# Side-chain replacements in a minibinder against a GNAT family acetyltransferase

The target is an acetyltransferase (GNAT) family protein from Bacteroidota.

Target sequence: MPSQISGLSKQTLPVYQIKTGYANMQVTAIHQYLSQQSYWAGGIPLETVDTALKNSFCIGAFTENKQVGFARLITDYSTFAYLADVYILENHRKQGLSKAMMTHLMELPWVGSLRRLMLATKDAHELYRQFGFGSPLKPELLMEITRPGIYLKKKQ

Starting binder sequence: QLSGRERAKLARDIRILEAEIAAAEREMVKAKNPPGPESESEKEERSMHLANLRRERSALQAMLARLKAQQ

All structures and binding effects described here are computed estimates that await experimental confirmation.

## I16H

Modelling suggests that with I16H, in the first helix, the binder loses affinity for the target. Binder I16 rests against target P109, whereas the histidine design cannot be placed reliably on the target. The nonpolar proline ring probably suits an aliphatic neighbour better than a polar imidazole. The starting design remains the current lead.

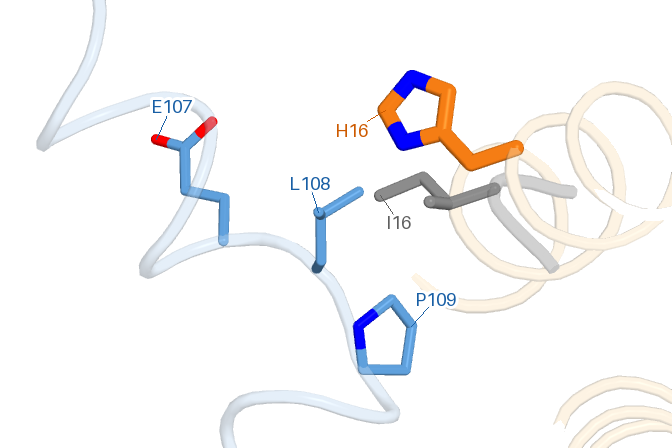
The I16H replacement, with the old side chain in gray, the new one in orange, and target E107, L108 and P109 in blue. Only one of the repeated predictions is pictured each time, with dashes for its possible hydrogen bonds; some don't hold up in repeat predictions, and the text doesn't count them.

## E27R

Under E27R, also in the first helix, interaction with the target is predicted to be disfavoured. Binder E27 touches target A23 and hydrogen-bonds to its backbone; with arginine, no dependable binding arrangement emerges. A longer, positive side chain may fit poorly where a carboxylate accepts a hydrogen bond, and E27 stays.

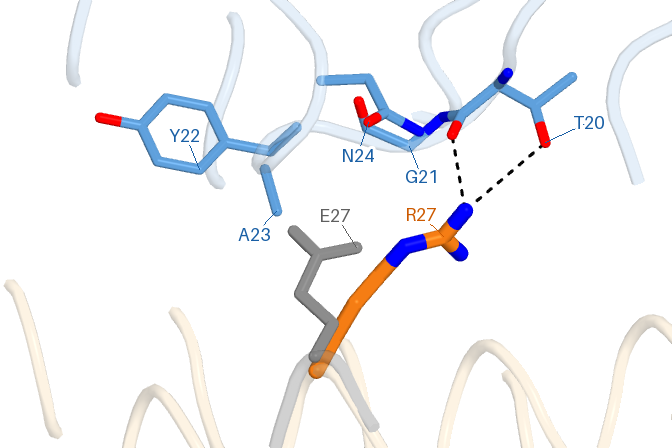
E27R beside the target segment from T20 to N24.

## D13L

Following D13L, the complex is expected to be less stable. Binder D13, in the first helix, lies against target P109. Leucine might seem a natural partner for proline, but the position of this design on the target is uncertain, so contacts cannot explain the loss. Aspartate is retained.

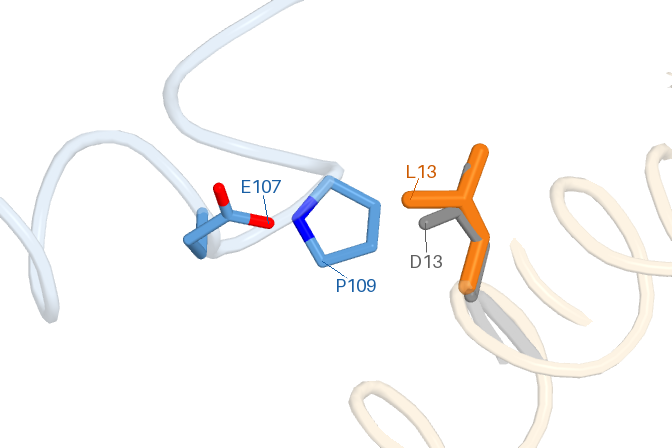
D13L superimposed on the earlier design's pose, with target E107 and P109.

## A23Q

Compared with the current lead, the A23Q design is predicted to bind far better. Binder A23, in the first helix, has no persistent contact with the target, while glutamine hydrogen-bonds to both the backbone and the side chain of target T20. Its amide can donate and accept hydrogen bonds, and it appears to span a gap that alanine cannot. This design becomes the current lead.

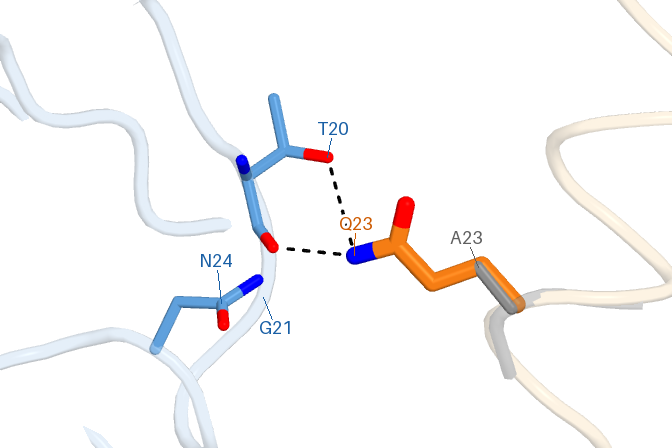
A23Q with target T20, G21 and N24.

## E45K

The calculations indicate that with E45K, in the second helix, the binder gains affinity. Binder E45 touches and hydrogen-bonds to target T51, whereas lysine lies against target E47 and forms a salt bridge with it. In the starting design the glutamate sits near target E47 and D50, so reversing its charge plausibly relieves repulsion as well.

Elsewhere, binder N52 gains a hydrogen bond to the backbone of target S56, and binder R55 meets target Y77. The current lead now carries A23Q/E45K.

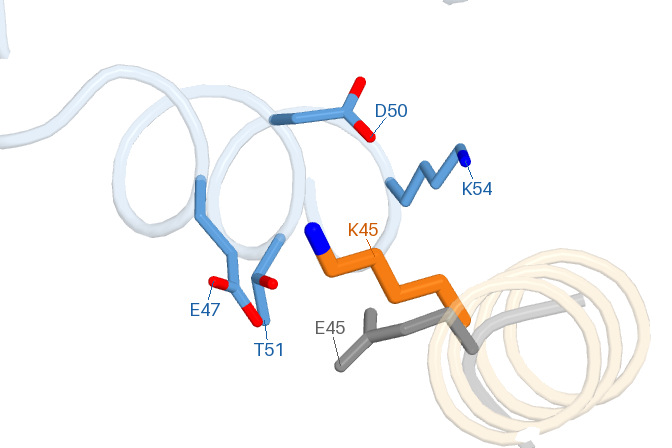
E45K among target E47, D50, T51 and K54.

## N52W

With N52W, in the second helix, association is computed to be strongly disfavoured. Binder N52 hydrogen-bonds to the backbone of target K54 and S56 and to target Y77, while touching N55 and Y77. Tryptophan contacts target N55, S56 and Y77 but makes none of those bonds. Binder R55 also parts from target Y77, and binder E56 from target F57. Bulk seems a poor substitute for this polar network, and N52 is kept.

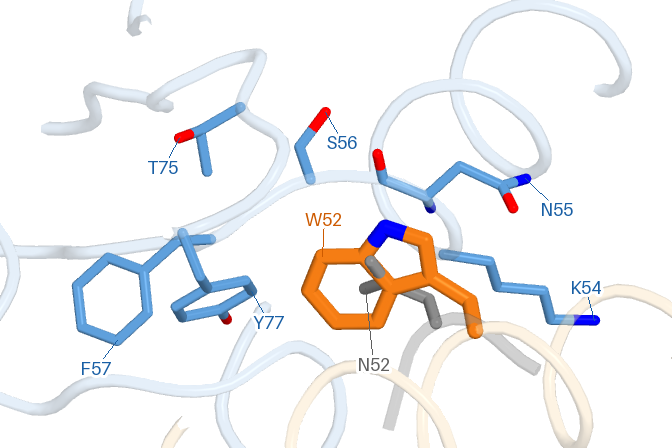
N52W with target K54, N55, S56, F57 and Y77.

## K45I

After K45I, the modelled complex is less stable. Isoleucine still touches target E47 and also reaches target K54, but it cannot form the lysine's salt bridge, and binder R55 loses its contact with target Y77. Nonpolar contact apparently does not make up for a complementary charge at this part of the second helix, so the current lead stands.

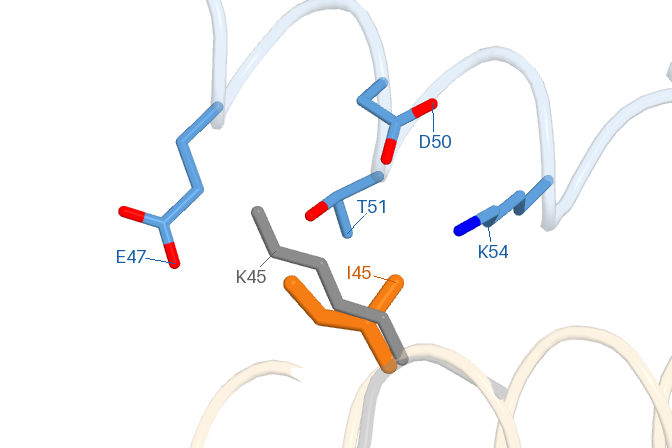
K45I near target E47, D50, T51 and K54.

## K45Y

Relative to the current lead, K45Y gives much worse predicted binding. Tyrosine exchanges the salt bridge with target E47 for a hydrogen bond and lies against target E47 and T51. As with isoleucine, losing the positive charge may contribute, although the contacts do not show why this penalty is larger. Lysine is carried forward.

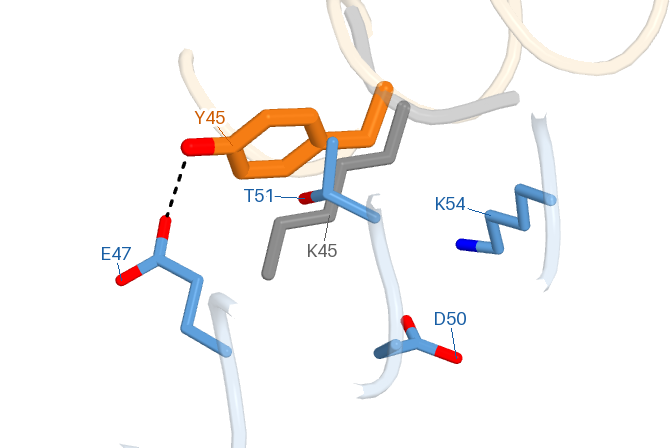
K45Y alongside target E47, D50, T51 and K54.

## N52V

Modelling suggests that N52V costs the binder much of its affinity. The valine design has no trustworthy placement on the target. Valine's side chain cannot reproduce the asparagine's hydrogen bonds to target K54, S56 and Y77, and its branching close to the backbone is generally unfavourable in a helix. Either could contribute, and the replacement is dropped.

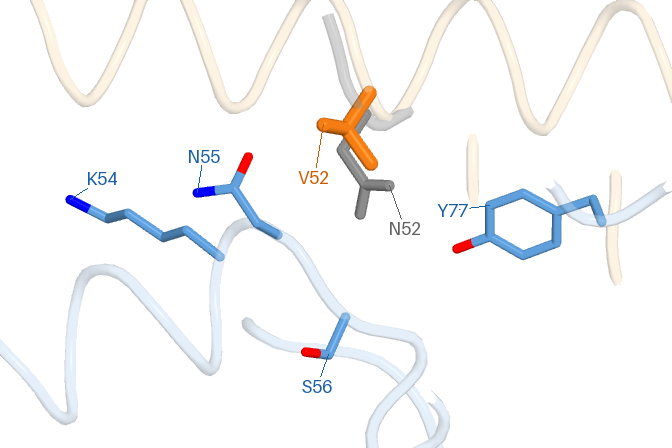
N52V with target K54, N55, S56 and Y77.

## E56K

Under E56K, in the second helix, interaction with the target is expected to be favoured. Both glutamate and lysine rest against target F57 and Y77, and binder R55 loses its contact with Y77, so the contacts alone do not explain the gain. Lysine's long methylene chain and positive tip may suit aromatic rings better than a carboxylate does. The current lead becomes A23Q/E45K/E56K.

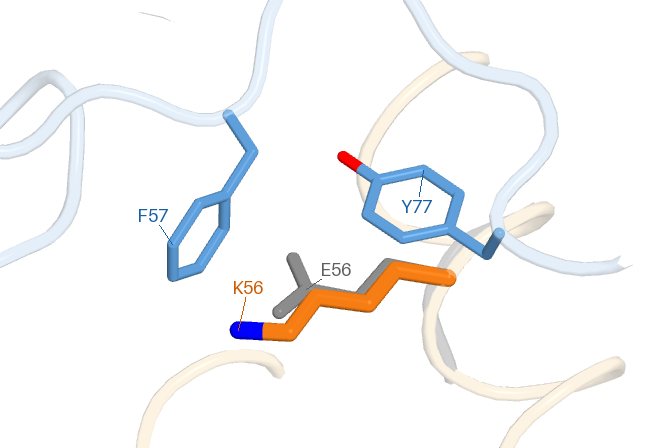
E56K beside target F57 and Y77.

## E20P

Following E20P, the complex is predicted to be far less stable. Binder E20 touches target L108 and hydrogen-bonds to target W110, whereas the proline design yields no reliable complex. Proline removes the carboxylate and lacks the backbone amide hydrogen that a helix uses, so it may also distort the first helix. E20 is retained.

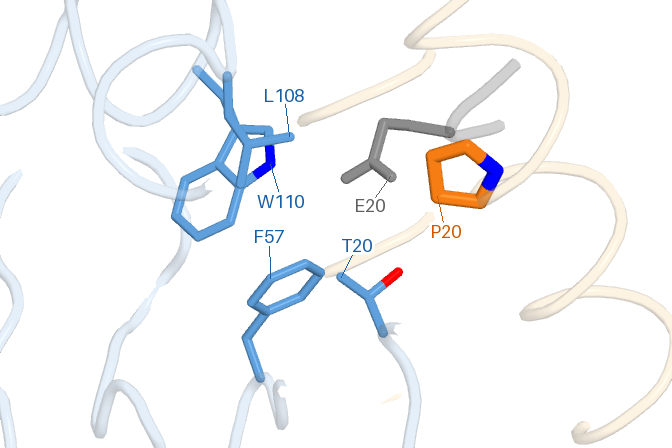
E20P with target T20, F57, L108 and W110.

## M63L

Set against the current lead, the M63L design is predicted to bind about equally well. Late in the second helix, leucine lies against target P109 and W110 just as methionine does, suggesting that either hydrophobic side chain can cover these rings. Binder K45 loses a contact it makes with target K54 in the current lead, without evident cost. With no clear gain, methionine stays.

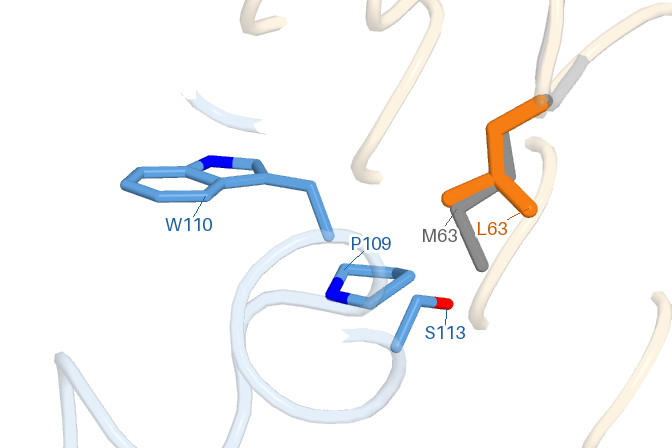
M63L next to target P109, W110 and S113.

## M63H

According to the modelling, the binder loses a great deal of affinity with M63H. Histidine keeps the contact with target P109 but not with W110, and binder N52 loses its hydrogen bond to the backbone of target S56. Since leucine is tolerated, the likely difficulty is that a rigid, polar ring covers this nonpolar patch poorly. The current lead is unchanged.

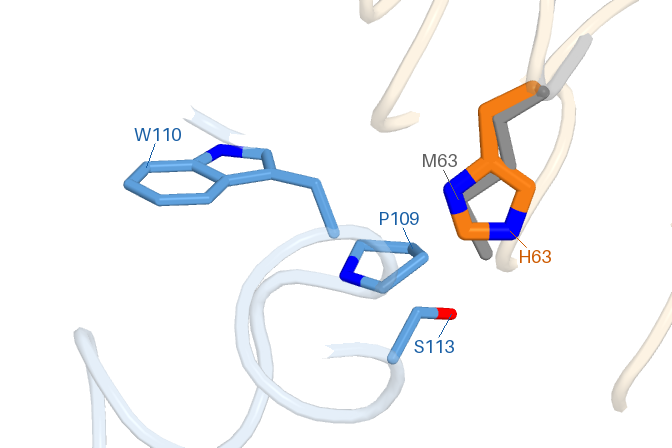
M63H with target P109, W110 and S113.

## M63E

With M63E, binding is computed to be heavily disfavoured. Glutamate leaves target P109 and W110 and hydrogen-bonds to target S113 instead. Binder H49 gains a hydrogen bond to the backbone of target K54, but binder Q23 loses its bond to the side chain of target T20, binder K45 its contact with target K54, and binder N52 its bond to target S56.

The new polar contacts seem unable to offset these losses and the forfeited hydrophobic packing, so M63 remains.

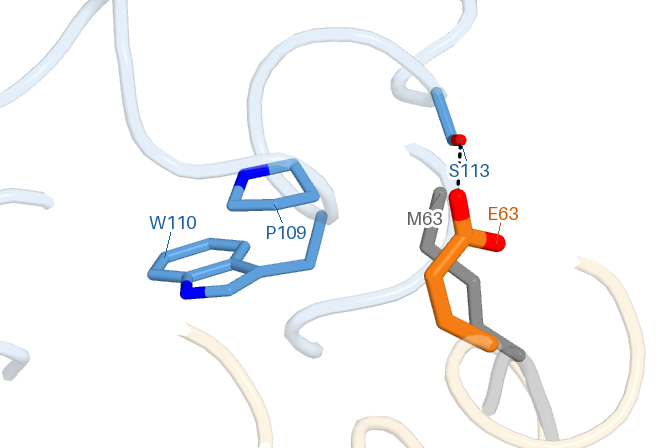
M63E near target P109, W110 and S113.

## E27L

After E27L, the modelled complex is much less stable. In the current lead, binder E27 lies against target G21 and A23, whereas leucine touches target Y22. Binder E20 also loses target L108, binder Q23 its hydrogen bond to the side chain of target T20, and binder K45 its contact with target K54. Taken with E27R, this suggests that glutamate helps seat the first helix, and it is kept.

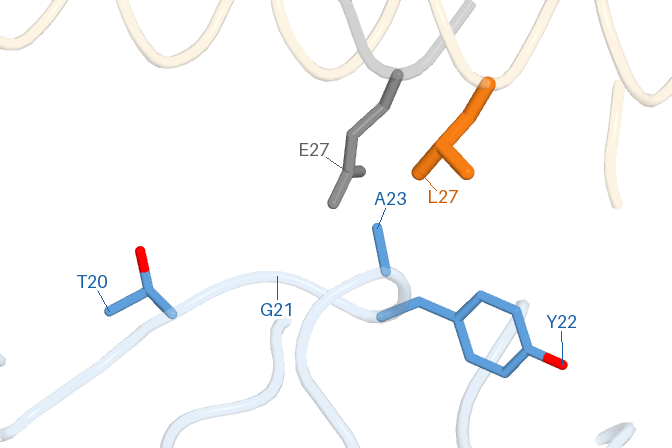
E27L beside target T20, G21, Y22 and A23.

## E20Q

In comparison with the current lead, E20Q is expected to make binding far worse. Glutamine touches target F57 and L108 but lacks the glutamate's hydrogen bond to target W110. Binder I16 gains contact with target L108, while binder K45 loses target K54 and binder N52 loses its bond to target S56. Because the two side chains are so similar in size, the carboxylate's bond to the indole probably matters, which also fits E20P. The replacement is not kept.

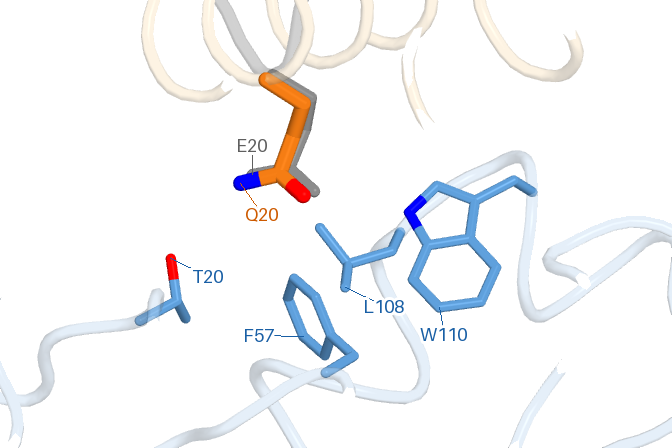
E20Q among target T20, F57, L108 and W110.

## N52M

Modelling points to a large loss of affinity upon N52M. Methionine preserves the contacts with target N55 and Y77 but none of the asparagine's hydrogen bonds. Binder H49 gains a bond to the backbone of target K54, and binder A59 loses target Y77. A flexible, helix-compatible residue thus fares poorly too, making the missing hydrogen bonds the simplest explanation shared with tryptophan and valine. N52 stays.

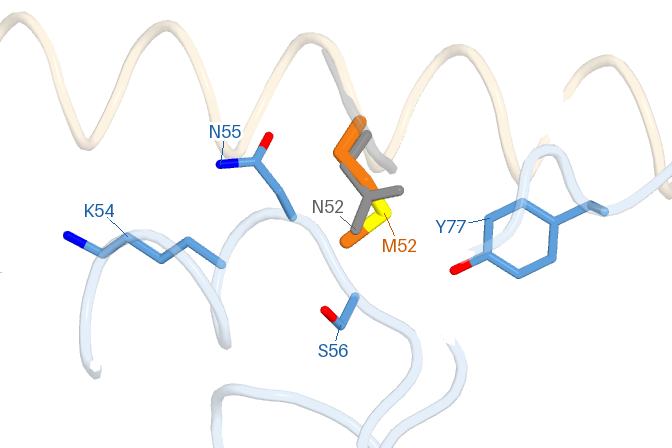
N52M with target K54, N55, S56 and Y77.

## A23Q/E45K/E56K

The best design of the series carries A23Q/E45K/E56K. It is predicted to bind far better than the starting design, and its interface is modelled with confidence.

Final binder sequence: QLSGRERAKLARDIRILEAEIAQAEREMVKAKNPPGPESESEKEKRSMHLANLRRKRSALQAMLARLKAQQ

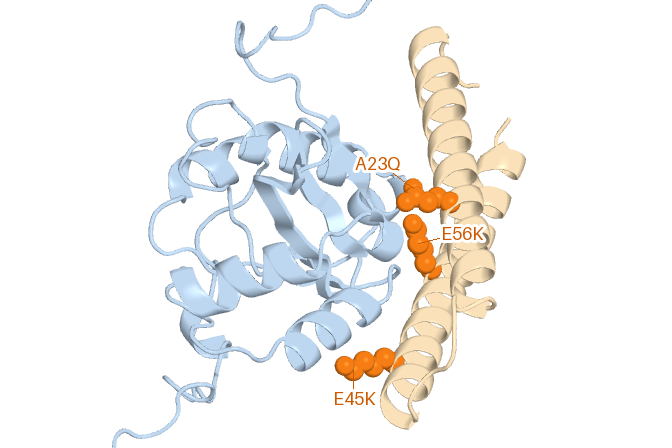
The whole final complex, with the target in pale blue, the binder in pale orange, and side chains that differ from the start as orange spheres.

The predictions favour a binder with closely matched polar side chains on both helices. Binder N52 bonds to target Y77 and the backbone of target K54 and S56, binder E20 to target W110, and binder Q23 to target T20. Glutamate is also preferred at binder position 27, beside target G21 and A23.

Around target P109 and W110, the models favour methionine or leucine at binder position 63, isoleucine over histidine at 16, and aspartate over leucine at 13. Binder L17 and L60 share this patch, while binder H49 meets target Y22 and K54 and binder A59 meets target Y77, although these positions are untested.

Lysine is favoured at binder position 56, against target F57 and Y77, and at position 45. In the final model, binder K45 touches target K54 and no longer shows the salt bridge to target E47, so its advantage may reflect the generally acidic surroundings more than one fixed pairing.

The predictions argue against hydrophobic replacements at binder positions 13, 27, 45 and 52, polar or charged ones at 63, histidine at 16, arginine at 27, and proline or even glutamine at 20.